The target is [Ribosomal protein bS18]-alanine N-acetyltransferase from Sneathiella.

Target sequence: MTDLFTETDFFTDSSAATLASALHARCFDDPWNEEAFVSALNIPGTILQVMCVAKEPTAFALYRQILDEAEILSLGTVPELREKGIATRLLDDGIKFLRERKTQILLLEVGVQNIAAQQLYRAKGFREIGRRPNYYNHGAGGEDAIMMKLQL

Starting binder sequence: REEAKRFVREQAARNGFPPENLNVIEDEDAVLYIAVPPDDGNYRVDFRLMFEGALYLSLKAPKADLGTAIDPFSPDAPEQFAAFIAEARELAAR

Here is the predicted structure of the unmutated complex.
Amino acid sequence: MTDLFTETDFFTDSSAATLASALHARCFDDPWNEEAFVSALNIPGTILQVMCVAKEPTAFALYRQILDEAEILSLGTVPELREKGIATRLLDDGIKFLRERKTQILLLEVGVQNIAAQQLYRAKGFREIGRRPNYYNHGAGGEDAIMMKLQL
Amino acid sequence: REEAKRFVREQAARNGFPPENLNVIEDEDAVLYIAVPPDDGNYRVDFRLMFEGALYLSLKAPKADLGTAIDPFSPDAPEQFAAFIAEARELAAR
Repeated sequence: MTDLFTETDFFTDSSAATLASALHARCFDDPWNEEAFVSALNIPGTILQVMCVAKEPTAFALYRQILDEAEILSLGTVPELREKGIATRLLDDGIKFLRERKTQILLLEVGVQNIAAQQLYRAKGFREIGRRPNYYNHGAGGEDAIMMKLQL
Repeated sequence: REEAKRFVREQAARNGFPPENLNVIEDEDAVLYIAVPPDDGNYRVDFRLMFEGALYLSLKAPKADLGTAIDPFSPDAPEQFAAFIAEARELAAR
């Protein structure tokens, strides 16, 4: 059994904030809480994508669209389904949705040490446009981010 | 366009992000200013000036999100910019 049925849904209001926070907590050690997702989903242009595998929510992406641009604010896959092509399917579905909404540019940031994510994004046609220095603790101990852009 | 860039630099400086605390990334679509707090800041503030005239301000922080669009040519733009920075700092400190 190497393939599973995947389904993707998109939400543009805070009705999905509880689901988003639960998924974020499964994907990250220091997650956003539900109130943060409520706040984010109330900002105009915010789109939550949730992907289910075999009816179980397993991956998400959070976008913000402003005019003809969008940014990936967060993207995660639950640990037990990583490296199984779920992030690729999530991103393919997200890109298709954004194209249908007339998005022309998709932006993201990825840590310089996250080679796997960088490779995924480059395979999708993202290219580096700059770097975000990590100055939030006097420039020490942090990780720079690579800023990447995809022409849709 | 140069007028809007001047607005962003001037308002950033007035609100605690002098030019040395702005990292600038410019391409064919926009100018992005990444504002780095000069002190104990675990956040960044982005000012994205899209060349069709929109200015978007956003908070980049581990557990907080905030964003707003500003018309840099509006008489209210300086107050909107300052109000955004104040709210962003408050959220980032929580």

The structures and the effects described here were all computed, the effects from modelled interfaces, and none was measured by experiment.

The first variant is Asp27Ser/Arg48Lys, and its parent is the starting binder. Asp27, on the binder's first strand, forms a salt bridge with the target's Lys149. Arg48, on the third strand, pairs with the target's Glu69 and lies against its Leu107. With Asp27Ser/Arg48Lys, the binder is predicted to hold the target much less firmly. The model can't place either new side chain reliably. Lysine keeps its positive charge while serine loses a negative one, so position 27 is the likelier culprit, though the pair doesn't prove it. The parent stays.

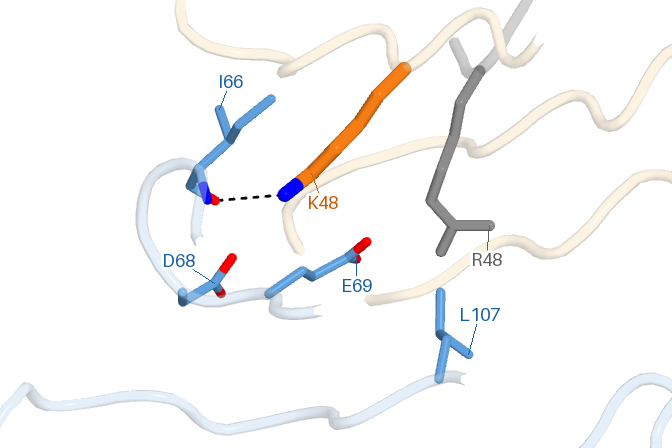
Arg48Lys, with the old side chain in gray, the new one in orange and the target's Ile66, Asp68, Glu69 and Leu107 in blue. In every panel, a dashed line is a polar contact in that particular model; the description keeps to bonds found in a majority of the models.

Next comes Gly67Ala, on the binder's fifth strand, where glycine makes only slight contact with the target's Ile43. Given Gly67Ala, the model expects binding that is diminished. The alanine now rests on the target's Arg64, and the binder's Asn42 gains a hydrogen bond to His138. In exchange, the binder's Ile25 loses Gly130, Val36 loses Tyr135 and Asn42 loses Tyr136. Perhaps even one added methyl is too bulky here. The parent is unchanged.

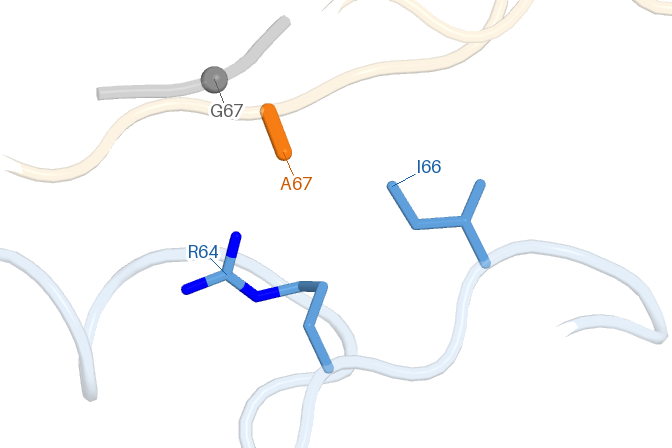
Gly67Ala, with the target's Arg64 and Ile66.

Asp27Thr tests position 27 by itself, replacing the aspartate that pairs with the target's Lys149. In the presence of Asp27Thr, predicted binding to the target appears greatly diminished. The threonine has no dependable modelled position. It is polar but uncharged, so the likely cost is the lost attraction to Lys149. The parent stays as it was.

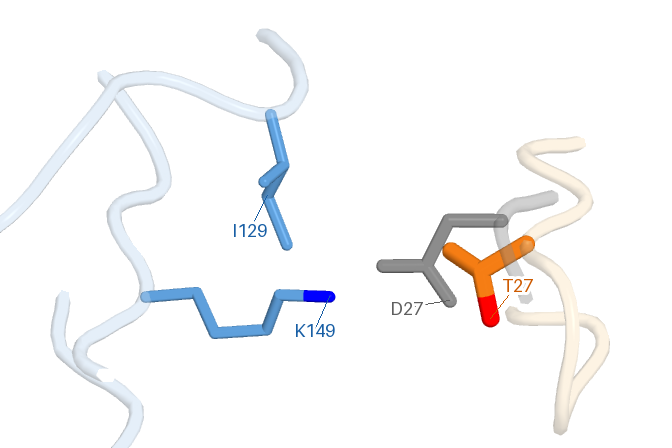
Asp27Thr laid onto the parent's pose, with the target's Ile129 and Lys149.

Leu32Lys/Arg48Leu changes two neighboring strands. Leu32, on the second, packs against the target's Met147; Arg48 pairs with Glu69 and touches Leu107. If Leu32Lys/Arg48Leu is made, the binder is predicted to bind the target much worse. Neither new side chain settles into a trustworthy position. The swap puts a charge beside a greasy methionine and removes one beside a glutamate, and either could hurt. The parent is kept.

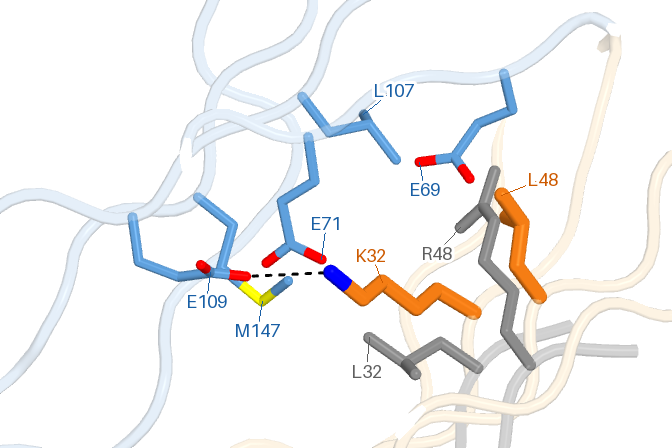
Leu32Lys and Arg48Leu, with the target's Glu69, Glu71, Leu107, Glu109 and Met147.

Asp27Asn/Met50Phe again replaces the partner of the target's Lys149, along with Met50 on the third strand, which lies against the target's Ile66 and Glu69. Asp27Asn/Met50Phe vs. the parent: much weaker, by prediction. The model is unsure of both new side chains. Asparagine resembles aspartate in size but lacks its charge, which plausibly matters; what phenylalanine contributes can't be separated out. The parent remains.

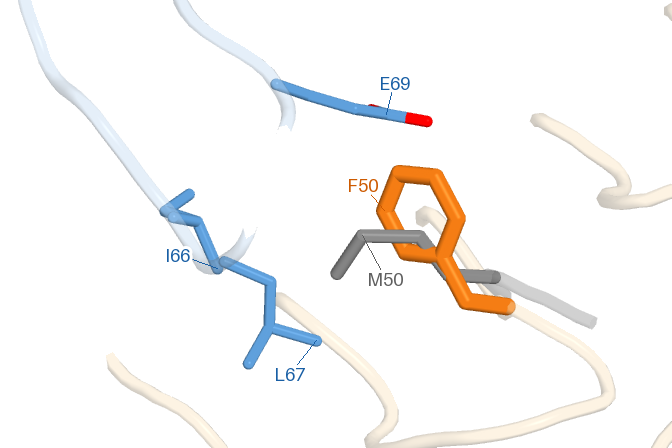
Met50Phe laid onto the parent's pose, with the target's Ile66, Leu67 and Glu69.

Asp29Ala/Leu32Glu/Arg48Lys makes three replacements. Asp29, in a loop, pairs with the target's Lys149 and touches Ile105; Leu32 packs on Met147; Arg48 pairs with Glu69 and packs on Leu107. With these three, the binder is predicted to hold the target far less firmly. None of the new side chains is placed with confidence. A lost charge facing Lys149 and a new one facing Met147 are both reasonable suspects. The parent carries on.

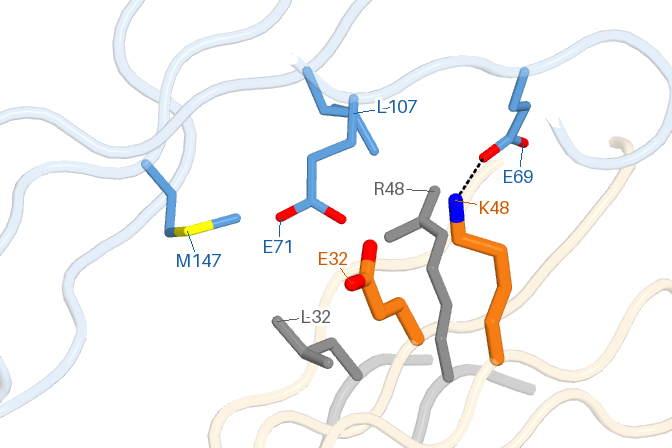
Arg48Lys and Leu32Glu, with the target's Glu69, Glu71, Leu107 and Met147.

Asn23Trp/Ile34Ala/Lys63His spans two strands and a loop. In the parent, Asn23 packs on the target's Pro133, Ile34 on its Arg132, and Lys63 both packs on and pairs with Asp30. Given Asn23Trp/Ile34Ala/Lys63His, the model expects binding that is improved. Trp23 still lies on Pro133, Ala34 only grazes Arg132, and His63 trades the salt bridge for a hydrogen bond to Asp30. Elsewhere, the binder's Arg44 gains a salt bridge with Glu109. The broad aromatic face of tryptophan may help, but the three changes aren't separated. This variant becomes the parent.

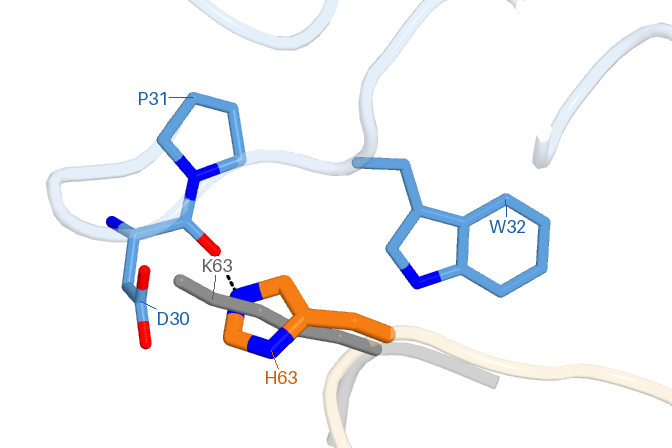
Lys63His, with the target's Asp30, Pro31 and Trp32.

Asn42Asp/Lys60Arg is built on that new parent. Asn42, in a loop, has slight contact with the target's Tyr136, while Lys60, on the fourth strand, pairs with Glu71. In the presence of Asn42Asp/Lys60Arg, predicted binding appears diminished. Yet Asp42 packs on the target's His138, and Arg60 reaches both Glu71 and Glu109. These contacts look no poorer than before, so they don't explain the loss. The parent stands.

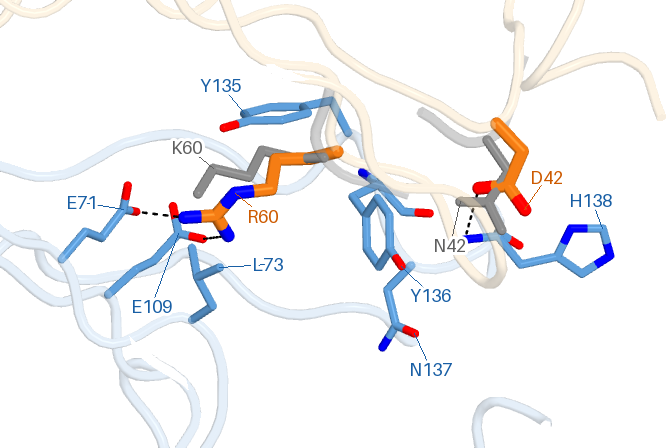
Lys60Arg and Asn42Asp, with the target's Glu71, Leu73, Glu109, Tyr135, Tyr136, Asn137 and His138.

Arg48Tyr isolates position 48, where arginine now pairs with the target's Glu69 and Glu71 and packs on Leu107. If Arg48Tyr is made, the binder is predicted to bind the target much worse. Tyr48 packs on Ile66, Glu69 and Leu107, but the whole pose shifts, and the binder's Asp27 loses its packing on Ile129 and Lys149. A neutral ring can't replace a positive charge between two glutamates, which probably accounts for much of the loss. The parent is retained.

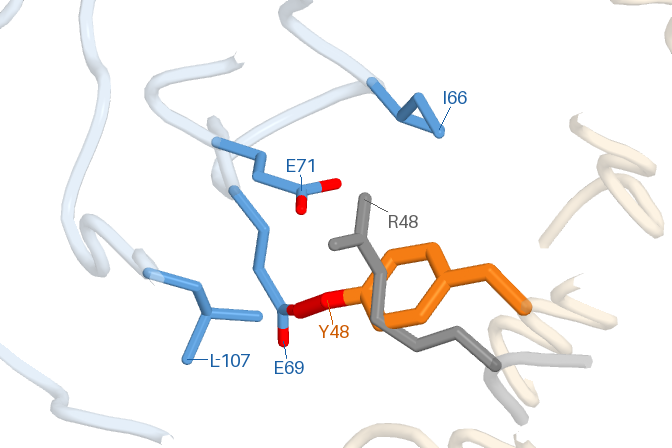
Arg48Tyr, with the target's Ile66, Glu69, Glu71 and Leu107.

Asp27Asn/Glu28Arg/Asp46Phe removes three acids. Asp27 pairs with the target's Arg127 and Lys149, Glu28 pairs with Lys149, and Asp46, on the third strand, sits near the like-charged Glu109. Asp27Asn/Glu28Arg/Asp46Phe vs. the parent: much weaker, the model predicts. No new side chain has a reliable placement. An arginine at 28 would bring positive charge toward a basic patch, so repulsion is a likely contributor. The parent stays in place.

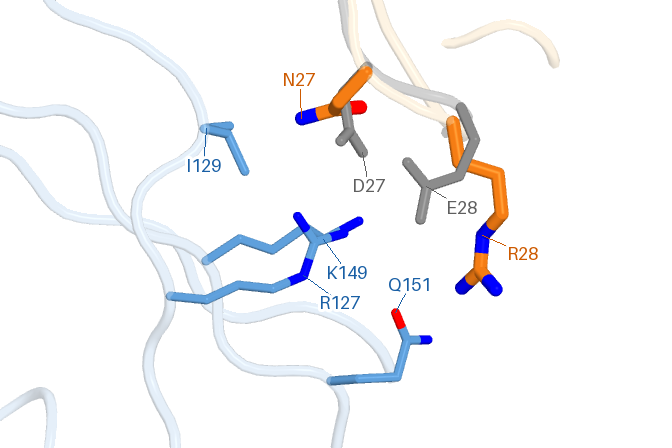
Asp27Asn and Glu28Arg laid onto the parent's pose, with the target's Arg127, Ile129, Lys149 and Gln151.

Met50Arg changes position 50 alone; the methionine packs on the target's Ile66, Leu67 and Glu69. With Met50Arg, the binder is predicted to hold the target more firmly. Arg50 forms salt bridges with Asp68 and Glu69 and packs on Ile105, while the binder's Tyr56 gains a hydrogen bond to Asp68. Ile25 gives up contacts with Ile129 and Met147. A positive charge suits this acidic spot, which likely outweighs those losses. The replacement is carried forward in a new parent.

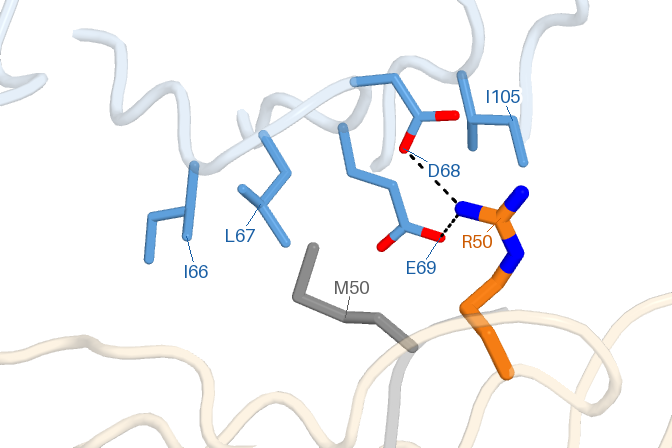
Met50Arg, with the target's Ile66, Leu67, Asp68, Glu69 and Ile105.

Arg50Tyr/Ala64Val returns to the same site, replacing the arginine that pairs with Asp68 and Glu69, and also changes Ala64, on the fifth strand, which only brushes the target's Trp32. Given Arg50Tyr/Ala64Val, the model expects binding that is greatly diminished. Tyr50 keeps a hydrogen bond to Glu69 and its packing on Ile105, but both salt bridges go; Val64 finds no lasting contact. The missing charge at 50 is the likelier cause, though valine's share is unknown. The parent is not replaced.

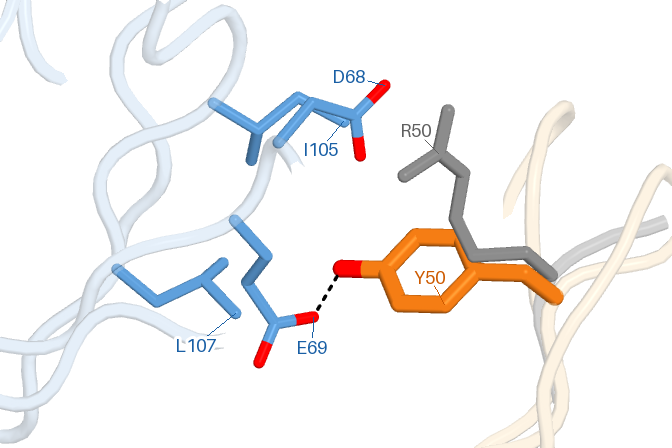
Arg50Tyr, with the target's Asp68, Glu69, Ile105 and Leu107.

Asp27Glu/Pro62Met/Ala69Leu keeps an acid at 27, where aspartate pairs with the target's Lys149. Pro62, in a loop, makes a hydrogen bond through its backbone to Trp32, and Ala69, on the fifth strand, packs on Leu67. In the presence of these replacements, predicted binding appears greatly diminished. Glu27 still pairs with Lys149, but the binder's Glu28 and Asp29 no longer do. Met62 loses the bond to Trp32, while Leu69 adds contact with Ile66. Extra bulk may disturb the fit, but no single change can be blamed. The parent holds.

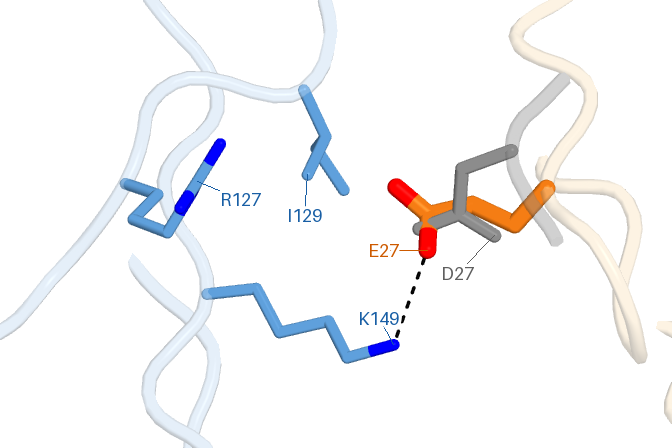
Asp27Glu, with the target's Arg127, Ile129 and Lys149.

Asp27Asn/Gly67Pro combines the site facing Lys149 with Gly67, which lightly touches the target's Arg64 and Ile66. If Asp27Asn/Gly67Pro is made, the binder is predicted to bind the target much worse. Neither replacement is confidently placed. The lost charge at 27 is one probable cause, and proline's added size at 67 may be another. The parent persists.

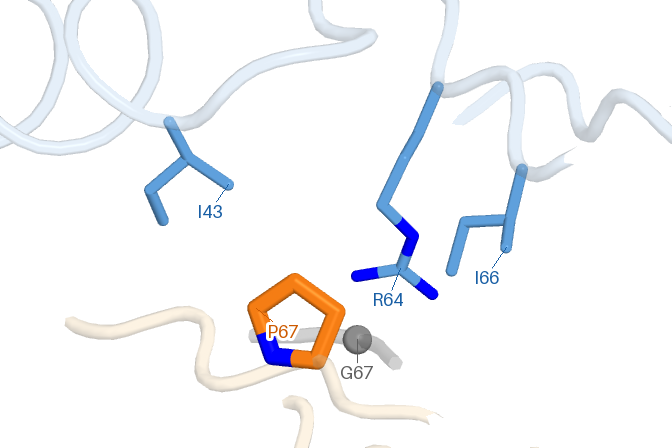
Gly67Pro, with the target's Ile43, Arg64 and Ile66.

Arg48Phe puts another aromatic residue where arginine pairs with the target's Glu69 and packs on Leu107. Arg48Phe vs. the parent: much weaker, again by prediction. Phe48 packs on both residues, and the binder's Ile25 gains Ile129 and Met147. However, the salt bridge to Glu69 is gone, as are those from the binder's Glu28 to Lys149 and Asp46 to Arg132. Packing apparently doesn't make up for the missing charge. The parent is kept on.

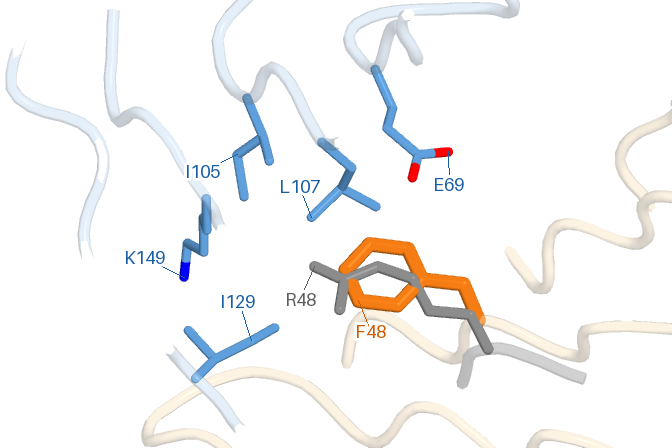
Arg48Phe, with the target's Glu69, Ile105, Leu107, Ile129 and Lys149.

Asp27Ile/Leu32Ile places isoleucine at two sites, one pairing with the target's Lys149 and the other packing on its Met147. With Asp27Ile/Leu32Ile, the binder is predicted to hold the target far less firmly. Ile27 packs on Ile129 but can't pair with Lys149; Ile32 still covers Met147. The binder's Trp23 also loses a hydrogen bond to the backbone of Arg131. The lost charge is the simplest explanation, since contact at 32 survives. The parent remains in use.

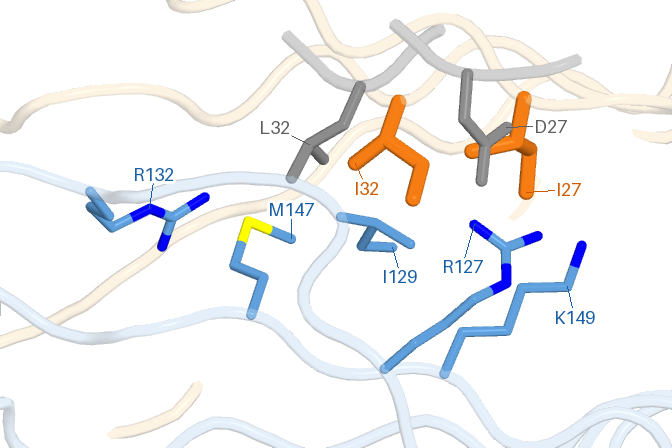
Asp27Ile and Leu32Ile, with the target's Arg127, Ile129, Arg132, Met147 and Lys149.

Leu32Phe/Leu66Ile/Ala69Gly alters three nonpolar positions. Leu32 packs on the target's Met147, Leu66 on the fifth strand skims Ile43 and Arg64, and Ala69 packs on Leu67. Given Leu32Phe/Leu66Ile/Ala69Gly, the model expects binding that is greatly diminished. Phe32 reaches Leu107, Ile129 and Met147, yet Gly69 loses its contact, and the binder's Trp23 and His63 lose hydrogen bonds to the Arg131 backbone and Asp30. The larger ring may disturb its surroundings, but the cause stays open. The parent is untouched.

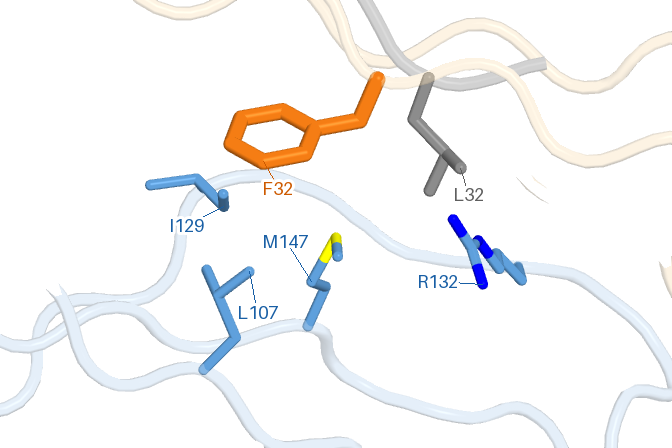
Leu32Phe, with the target's Leu107, Ile129, Arg132 and Met147.

Ala34Ile/Asp65Glu restores the original isoleucine on the second strand, where alanine hardly meets the target's Arg132, and lengthens Asp65, on the fifth strand, which pairs with Arg64 and packs on Trp32 and Leu73. In the presence of Ala34Ile/Asp65Glu, predicted binding appears enhanced. Ile34 now packs on Arg132, and Glu65 keeps all of its predecessor's contacts. The binder's Asp46 loses its salt bridge with Arg132, and Lys60 loses Glu109. Larger nonpolar cover at 34 may help, but the two changes weren't tested apart. This variant becomes the parent.

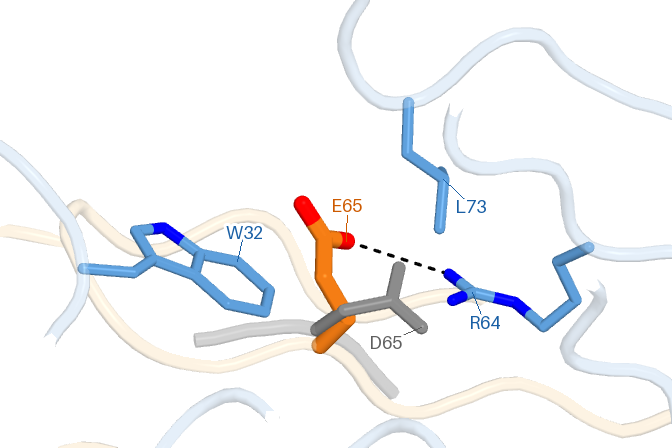
Asp65Glu, with the target's Trp32, Arg64 and Leu73.

That variant is also the best design overall, predicted to bind much more strongly than the starting binder. It differs from it by Asn23Trp, Met50Arg, Lys63His and Asp65Glu.

Final binder sequence: REEAKRFVREQAARNGFPPENLWVIEDEDAVLYIAVPPDDGNYRVDFRLRFEGALYLSLKAPHAELGTAIDPFSPDAPEQFAAFIAEARELAAR

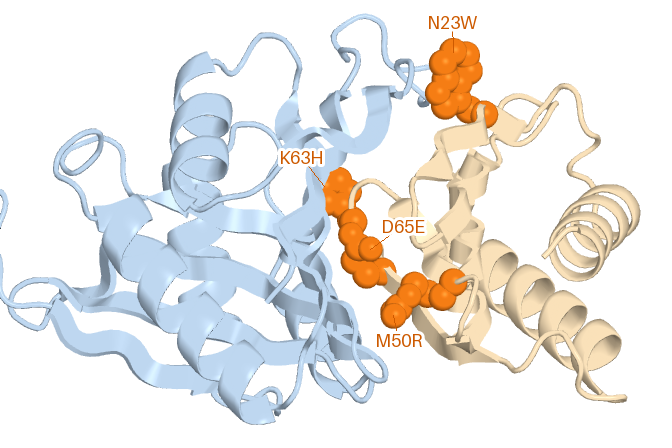
The whole final complex, target in pale blue and binder in pale orange, with the side chains that differ from the start as orange spheres.

What does this target want from a binder? Above all, the predictions favor matching its charges. Its basic patch, Arg127 and Lys149, calls for acids at binder positions 27, 28 and 29. Aspartate at 27 has the clearest support: threonine alone is costly, and every other replacement there fares badly in company. Glutamate keeps the salt bridge, but was tried only alongside other changes.

The target's acidic stretch, Asp68, Glu69 and Glu71, calls for positive charge. Arginine is favored at 48, where tyrosine and phenylalanine each fail alone; lysine was never tested by itself. Arginine is also favored at 50 over methionine, and Lys60 serves Glu71. On the fifth strand, an acid at 65 answers the target's Arg64.

Around these charges, the predictions favor nonpolar cover: leucine at 32 over Met147 and isoleucine at 34 over Arg132, though both were tested only in combinations. Tryptophan at 23 and histidine at 63 belong to an improved group, so their separate worth is unknown. Glycine at 67 is best left alone. Avoid trading a paired charge for an aromatic or nonpolar side chain, even one that packs well, and avoid adding bulk where the fit is already close.